Interviewer: The target is a DUF4240 domain-containing protein from Planctomycetia, possibly a single domain of it: MTIDEFWNHIKATKRRDLDEHVERLINRLAKLPPDEILDFEHWWQASSAQAYRWNLWGAAYLINGGCSDDGFMDFRSWLMLQGQKVFDAALANPDSLADLKVEEDEASCECYPATRAWFQATGQDDDYAALDAARKARHPTTQEELARGAPEPTGENWDFDDEGEMRKRLPRLARMYLDRD

The starting design is a 70-residue minibinder: RYRFGGYRFGSRETETLGIQYQRLRFRLGKDHPARQAAVARRRRQRRIGDREERIAVLRELIAELREVLA

Co-folded model of the target and the binder:
């Protein structure tokens, strides 16, 4: 599976309801060969890592009214589900997310599309030992990187509770989420 | 002490519990009060909670949703 095929699977299943989008994506992926599902997971992991940036975390903090590191993982999952155009625009400038006019605290997704699709495709529901073996066999380098953990986010850090810094760095998002009454 | 979770997909436990929660939550209609309450509780936890709190909240929500669906 190429990166273009990865984004095409996300686009082809998109729905306004995020939960419907996730279920449609799982069902589509579950029809692929199991190793293609693991390739989708690889690109999902790579894209999530690419979005591990302080400025995107600042955007998540504004949109969701706060954002822990665990919340930022769910934000990046949500961002990928918005599709390649939104994802690439947000990487270039996180303030572009103001165009989506996201309702406060709705930019999050608890989703595990590749894991669920792999269990459905193989019939090995909840056999995480089999899944982990398949992950290591198909993408050993990615699994080694995940086991080591991650460095700090890339880019410049700032105090997300400093509204002056937020207005300077993310002016459109700050106006949208800090000026709400 | 907490290790930075860059592009990680969480621990095995968070993945396992997250999938159980997702499956249970999806069995309820979008407007069901128990589903809406669970979503709101997860939103609050994501703003300030750590990984250990995520695990604890997910276990509680799984138990609550199983009771609702029983």
């Amino acid at each position: 599976m190429t990166i273009d095929e990865f984004w095409n699977h996300i686009k082809a299943t998109k729905r306004r309801d995020l939960d419907e989008h996730v279920e449609r994506l799982i069902n589509r992926l579950a029809k692929l060969p199991p190793d293609e599902i693991l390739d989708f997971e690889h690109w999902w992991q790579a894209s999530s890592a690419q979005a591990y940036r302080w400025n995107l975390w600042g955007a998540a903090y504004l949109i969701n009214g706060g954002c822990s590191d665990d919340g930022f993982m769910d934000f990046r999952s949500w961002l990928m589900l918005q599709g390649q155009k939104v994802f690439d625009a947000a990487l270039a400038n996180p303030d572009s997310l103001a165009d989506l006019k996201v309702e406060e605290d709705e930019a999050s997704c608890e989703c595990y599309p590749a894991t669920r699709a792999w269990f459905q495709a193989t019939g090995q529901d909840d056999d995480y030992a089999a899944l982990d073996a398949a992950r290591k066999a198909r993408h050993p380098t990615t699994q080694e990187e995940l086991a080591r953990g991650a460095p700090e986010p890339t880019g410049e850090n700032w105090d997300f509770d400093d509204e002056g810094e937020m207005r300077k760095r993310l002016p459109r998002l700050a106006r949208m989420y800090l000026d709400r009454d | 002490r907490y290790r930075f979770g860059g592009y990680r997909f969480g621990s095995r436990e968070t993945e396992t519990l997250g999938i159980q929660y997702q499956r249970l939550r999806f069995r309820l209609g979008k407007d069901h009060p128990a589903r809406q309450a669970a979503v709101a509780r997860r939103r609050r936890q994501r703003r300030i909670g750590d990984r250990e709190e995520r695990i604890a909240v997910l276990r509680e929500l799984i138990a609550e949703l199983r009771e609702v669906l029983a």

What is the site like?

Designer: It spans helices and loops, mixing many acidic side chains with aromatic patches and a few arginines. All structures here, and all verdicts on whether binding rises, falls or holds, are computed rather than measured. Each variant is compared with the baseline, the best design so far.

Interviewer: Take Arg47Asp with Arg54Val. Binder Arg47 lies along target loop 65–68 and pairs with Asp105, while binder Arg54 engages target Asp70, Asp74 and Tyr112.

Designer: Computed binding goes down. Asp47 keeps some loop contact, Val54 has no steady partner, and both positions lose their salt bridges. Removing positive charge beside these acids probably hurts, though neither substitution is isolated.

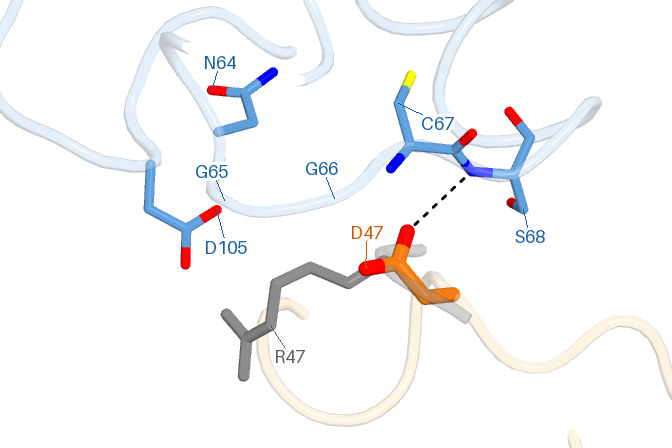
Arg47Asp beside target Ser68 and Asp105, with the old side chain gray, the new one orange and target residues blue. Here and below, any dashes link polar atoms that lie close in one sampled model; some don't hold up in repeat predictions, and the text doesn't count them.

Interviewer: What about Tyr7Ile, Ile19Lys and Arg47Thr? Tyr7 rests on target Ala49, Leu146 and Ala150, Ile19 on target Tyr112, Thr115 and Arg116, and Arg47 on that same loop.

Designer: This scores far below the baseline, and the binder cannot be placed reliably. Lysine may clash in charge with target Arg116, but there are no dependable contacts to confirm it.

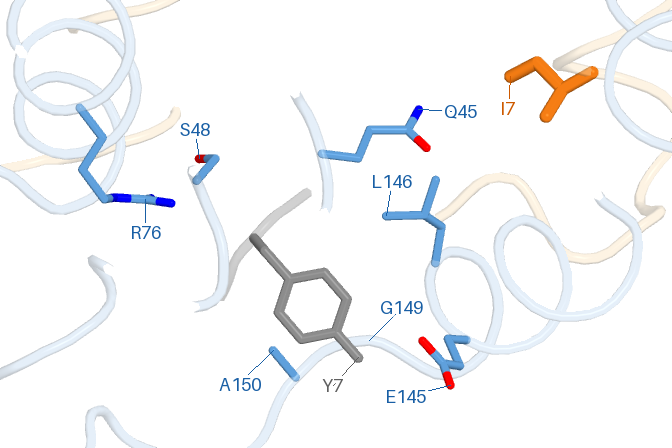
Tyr7Ile laid onto the earlier pose, near target Leu146 and Ala150.

Interviewer: And Arg43Asp? In the binder's second helix, Arg43 hydrogen-bonds to the backbone of target Asp105 and pairs with Glu106.

Designer: It is predicted to diminish binding. Asp43 only grazes target Asp105, probably because a short, negative side chain suits neither of these two acids.

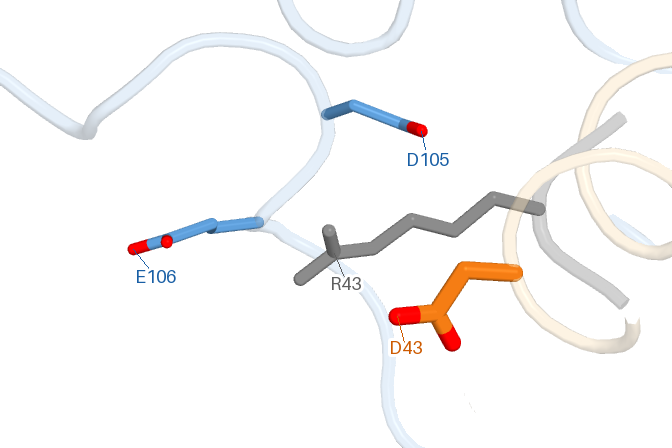
Arg43Asp beside target Asp105 and Glu106.

Interviewer: How do Phe26Asp and Ile48Tyr fare? Phe26 lies against target Asp19 and Glu23, and Ile48 brushes target Ser68.

Designer: They are predicted to be neutral. Asp26 has no steady contact and Tyr48 stays peripheral, suggesting that the phenyl ring is dispensable.

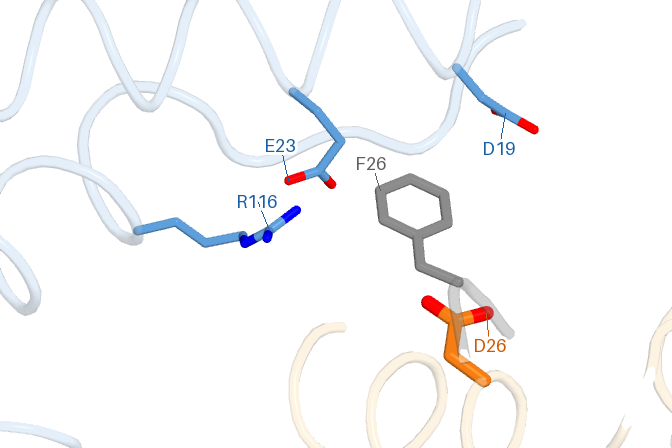
Phe26Asp near target Asp19 and Glu23.

Interviewer: Consider Arg46Asn. Binder Arg46 bonds through its backbone to target Ser68, lies against Gly71 and Ser108, and forms salt bridges with Asp74 and Glu110.

Designer: That is expected to reduce affinity. Asn46 keeps a backbone bond to target Ser68 but loses the packing and both bridges, which likely need arginine's reach and charge.

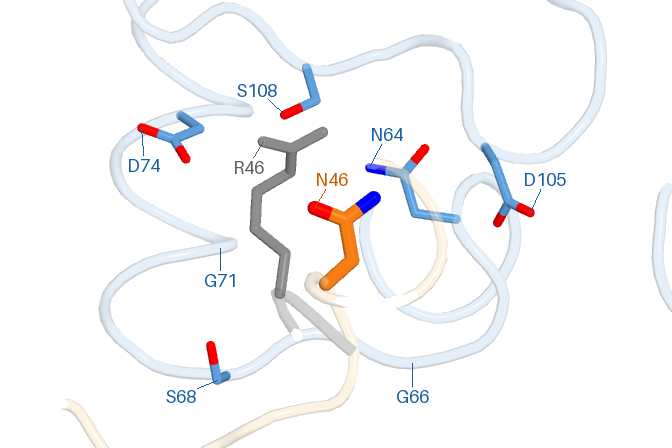
Arg46Asn among target Ser68, Gly71, Asp74 and Ser108.

Interviewer: What of Tyr2Arg with Tyr7Gln, in the binder's opening loop? Tyr2 has no steady partner, while Tyr7 covers the nonpolar patch around target Leu146.

Designer: Computed binding holds level. Arg2 skims target Asp69, and Gln7 skims target Met73 and Arg76. The packing of binder Tyr7 appears replaceable.

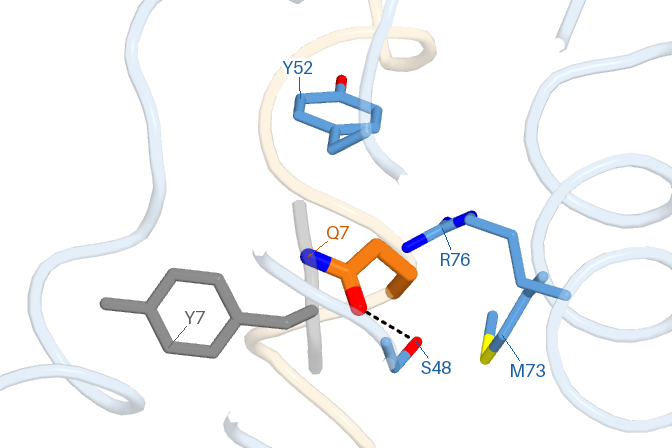
Tyr7Gln near target Met73 and Arg76, with the old binder laid onto the new pose.

Interviewer: And Arg8Val with Arg12Tyr? Arg8 grazes target Met73 and Leu146. Arg12, in the first helix, rests on target Tyr128 and pairs with Asp132, close to Arg135.

Designer: The pair is predicted to be deleterious. Val8 still grazes target Met73, and Tyr12 still meets target Tyr128. The lost salt bridge is a plausible cause, though the two substitutions are not separated.

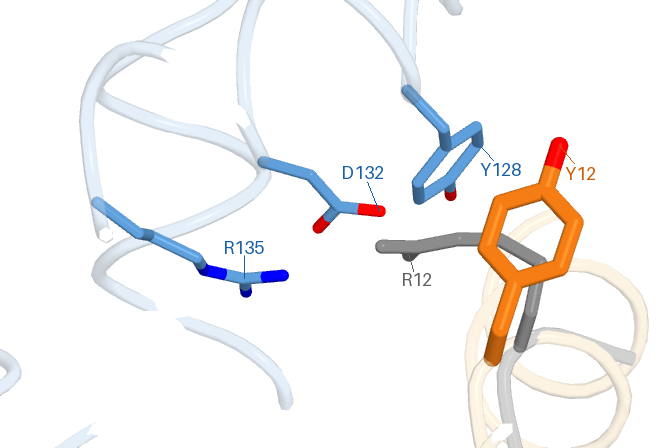
Arg12Tyr beside target Tyr128, Asp132 and Arg135.

Interviewer: Take Phe9Val, Gln22Arg and Arg25Lys. Phe9 contacts target Trp44 and Leu146, Gln22 hydrogen-bonds to target Glu110 and Arg116, and Arg25 pairs with target Asp19.

Designer: Computed binding drops sharply. Val9 moves to target Ala147, and Lys25 hardly reaches its partner. Arg22 gains bridges to target Asp19 and Glu23 but sits near Arg116. Repulsion and lost aromatic packing may outweigh those new bridges.

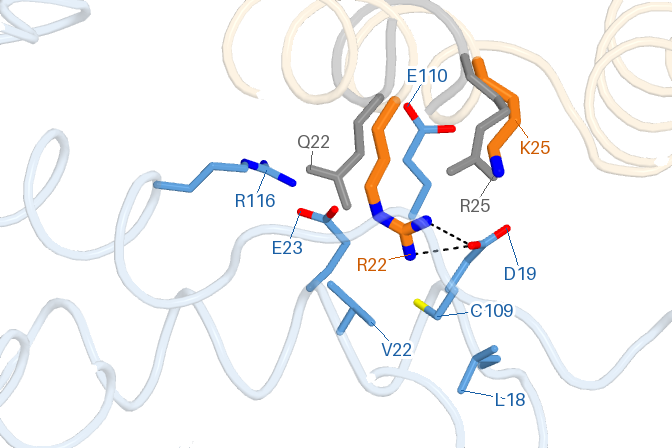
Gln22Arg and Arg25Lys near target Asp19, Glu23 and Arg116.

Interviewer: What about Tyr2Asn and Ile19Val? Tyr2 is unengaged, and Ile19 sits against target Tyr112, Thr115 and Arg116.

Designer: The variant scores level with the baseline. Asn2 reaches target Trp54, Phe160 and the Trp158 backbone, while Val19 retains target Tyr112 and Arg116. A smaller nonpolar residue seems tolerable at 19, unless the new contacts mask a cost.

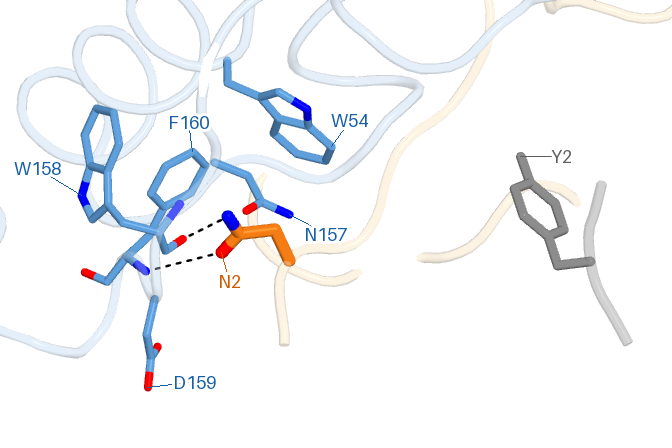
Tyr2Asn near target Trp54, Trp158 and Phe160, with the old binder laid onto the new pose.

Interviewer: And Gly49Leu? This glycine, between the binder's second and third helices, makes a backbone hydrogen bond to target Ser68.

Designer: It scores below the baseline. The bond disappears and the binder shifts. Glycine permits backbone angles that leucine disfavors, which this turn may need.

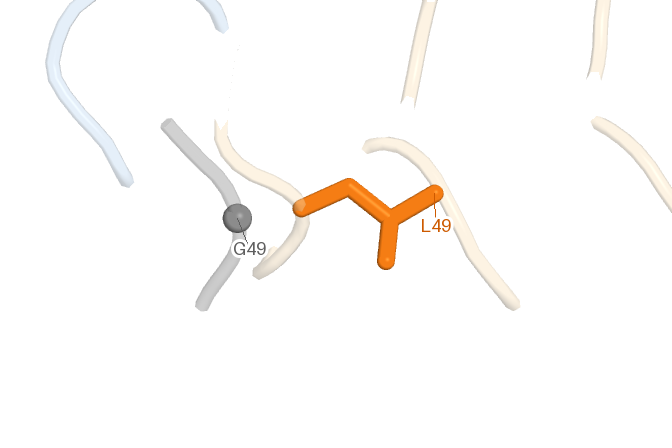
Gly49Leu, with no target residue close enough to be drawn.

Interviewer: Consider Arg8Val, Thr14Ile and Arg42Glu. Arg8 and Thr14 touch the target only lightly, while Arg42 bridges to target Asp74 and Glu110.

Designer: Expected affinity is about unchanged. Val8 is unengaged, Ile14 stays marginal, and Glu42 faces a like charge in target Glu110. The binder shifts and its Phe4 gains target Gln45, which may compensate.

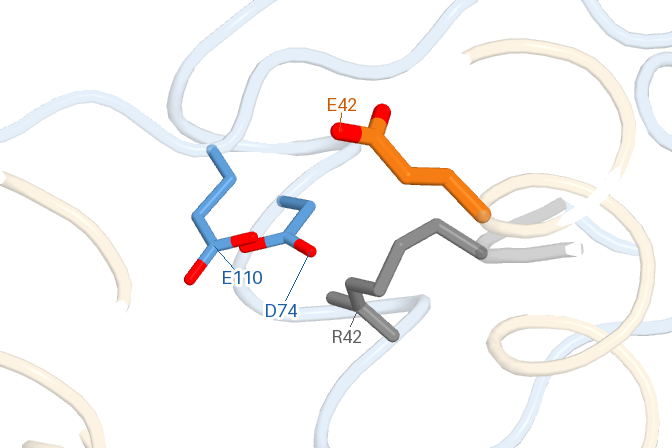
Arg42Glu near target Asp74 and Glu110.

Interviewer: How about Phe9Gly, Glu15Met and Thr16Asp? Phe9 contacts target Trp44 and Leu146. Glu15 lies against target Tyr112 and Tyr128, bonding to Thr115 and Arg135, and Thr16 also meets target Tyr128.

Designer: Together they are predicted to diminish binding. Gly9 loses contact, Met15 keeps the packing without the polar bonds, and Asp16 puts negative charge near target Asp126. Any of these could contribute.

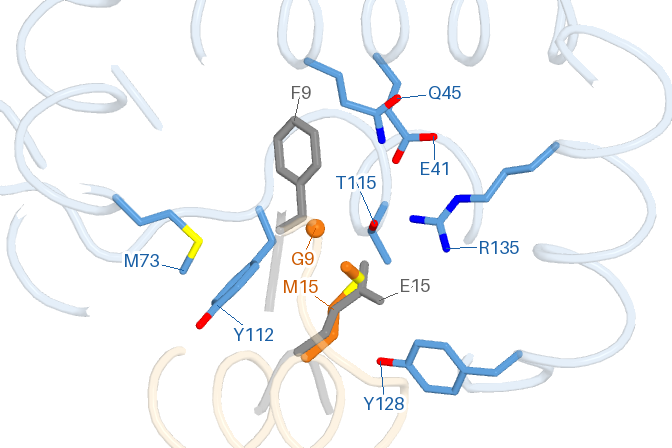
Glu15Met and Phe9Gly with target Gln45, Thr115, Tyr128 and Arg135.

Interviewer: What does Phe26Leu do, where the ring in the first helix lies on target Asp19 and Glu23?

Designer: Computed binding goes up, so Leu26 enters the baseline. It touches the same two residues, and binder Gln22 loses its bond to target Glu110, so the contacts don't explain the gain. Leucine may simply fit this helical position better.

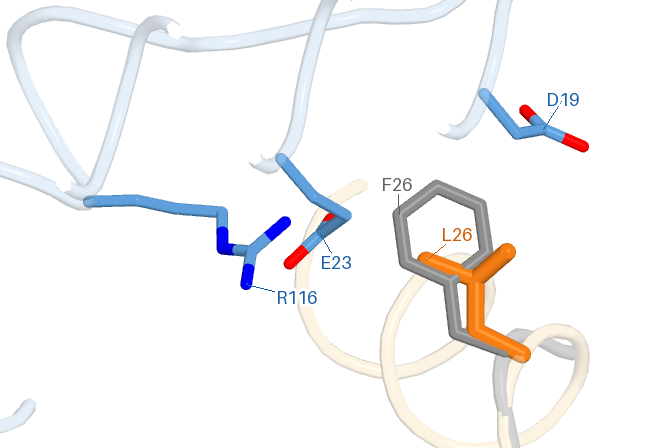
Phe26Leu beside target Asp19 and Glu23.

Interviewer: Take Arg3Tyr, Tyr7Gln and Gly10Met. Arg3 brushes target Gly149, Tyr7 now rests on target Ala49, Ala150 and Pro151, and Gly10 brushes target Met73.

Designer: The set is predicted to be neutral. Tyr3 has no steady partner, Gln7 meets target Gln45, and Met10 lies on target Met73 and Tyr112. This loop seems able to trade one set of contacts for another.

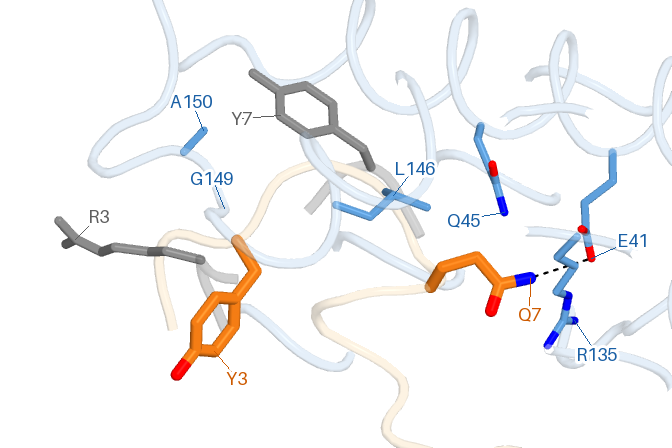
Tyr7Gln and Arg3Tyr near target Gln45, Gly149 and Ala150, with the old binder laid onto the new pose.

Interviewer: And Arg8Leu with Leu58His? Arg8 now lies against target Leu146, and Leu58, in the third helix, just reaches target Glu110.

Designer: They are expected to enhance affinity, and both are carried forward. Leu8 settles on target Ser48, His58 hydrogen-bonds to target Glu110, and binder Phe4 and Phe9 gain packing. A snugger loop or a polar partner for that acid could be responsible.

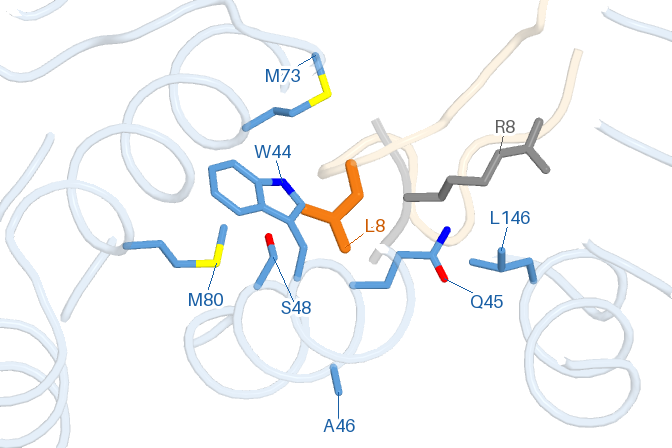
Arg8Leu near target Gln45, Ser48 and Leu146.

Interviewer: What of Tyr2Trp and Arg25His? Tyr2 now grazes target Leu146, and Arg25 pairs with target Asp19.

Designer: Computed binding stays about the same. Trp2 finds no steady partner and His25 loses the salt bridge, suggesting that this bridge contributes little.

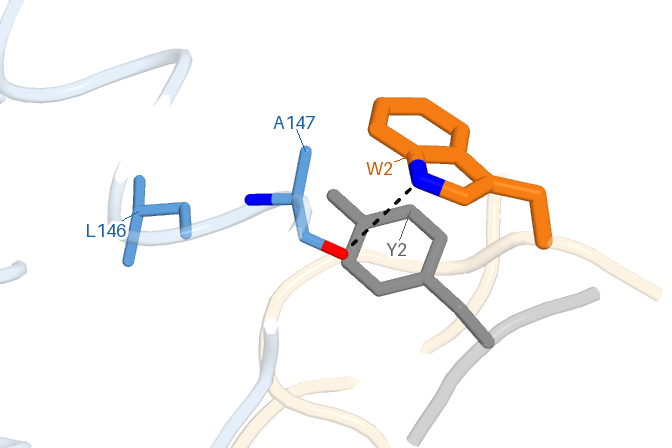
Tyr2Trp near target Leu146 and Ala147.

Interviewer: Consider Gly6Arg, Gln22Ser and Arg42Met. Gly6 is unengaged. In this baseline Gln22 bonds to target Glu110 and Arg116, and Arg42 bridges to target Asp70, Asp74 and Glu110.

Designer: The combination is predicted to boost binding, and all three are kept. Arg6 lies against target Trp54 and pairs with Glu152, while Ser22 and Met42 largely leave the interface. Binder Leu8 and Gln45 gain backbone bonds to target Arg76 and Ser68, respectively. Better loop anchoring may outweigh the losses, but no substitution can be credited alone.

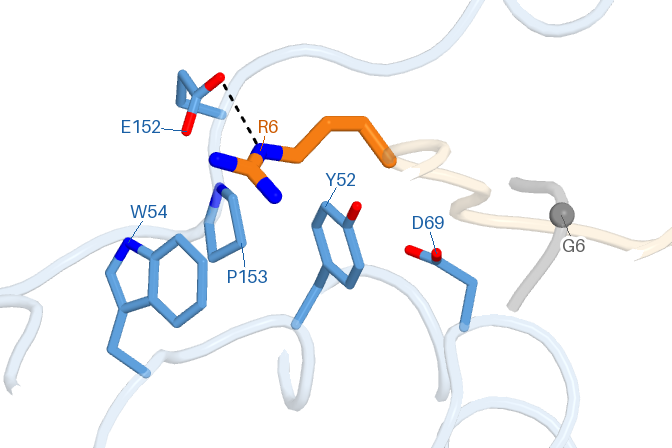
Gly6Arg near target Trp54 and Glu152, with the old binder laid onto the new pose.

Interviewer: Which design comes out best overall?

Designer: The one carrying Gly6Arg, Arg8Leu, Gln22Ser, Phe26Leu, Arg42Met and Leu58His. It scores far above the start, with a confidently predicted interface: RYRFGRYLFGSRETETLGIQYSRLRLRLGKDHPARQAAVARMRRQRRIGDREERIAVHRELIAELREVLA

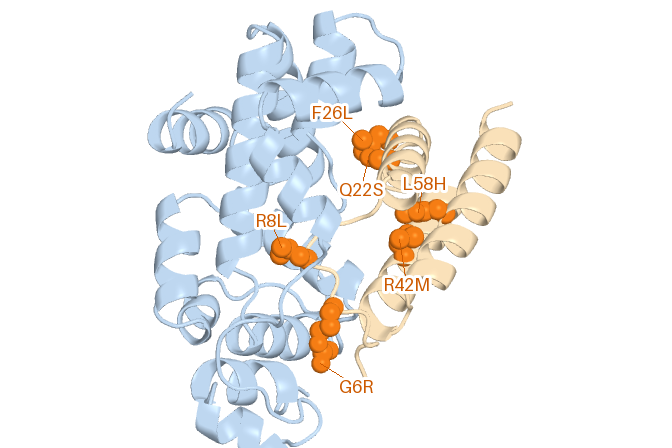
The final complex, with the target pale blue, the binder pale orange and side chains that differ from the start as orange spheres.

Interviewer: So what does this target want from a binder?

Designer: The predictions favor well-placed positive charge. Single substitutions support binder Arg43 beside target Asp105 and Glu106, Arg46 beside target Asp74, Gly49 at target Ser68, and leucine at binder position 26.

Evidence from combined substitutions is less certain. On the binder, it favors arginines at 12, 47 and 54 facing target acids, Glu15 bonding to target Thr115 and Arg135, and nonpolar packing at 8, 9 and 19. It also points to Arg6 for target Trp54 and Glu152, and His58 for target Glu110.

Binder positions 2, 7, 25 and 42 look more tolerant, so not every salt bridge matters equally. The predictions argue against aspartate at 43, asparagine at 46 and leucine in the turn at 49. More tentatively, they disfavor an acid at 47, a small residue at 9, and positive charge at 19 or 22, next to target Arg116.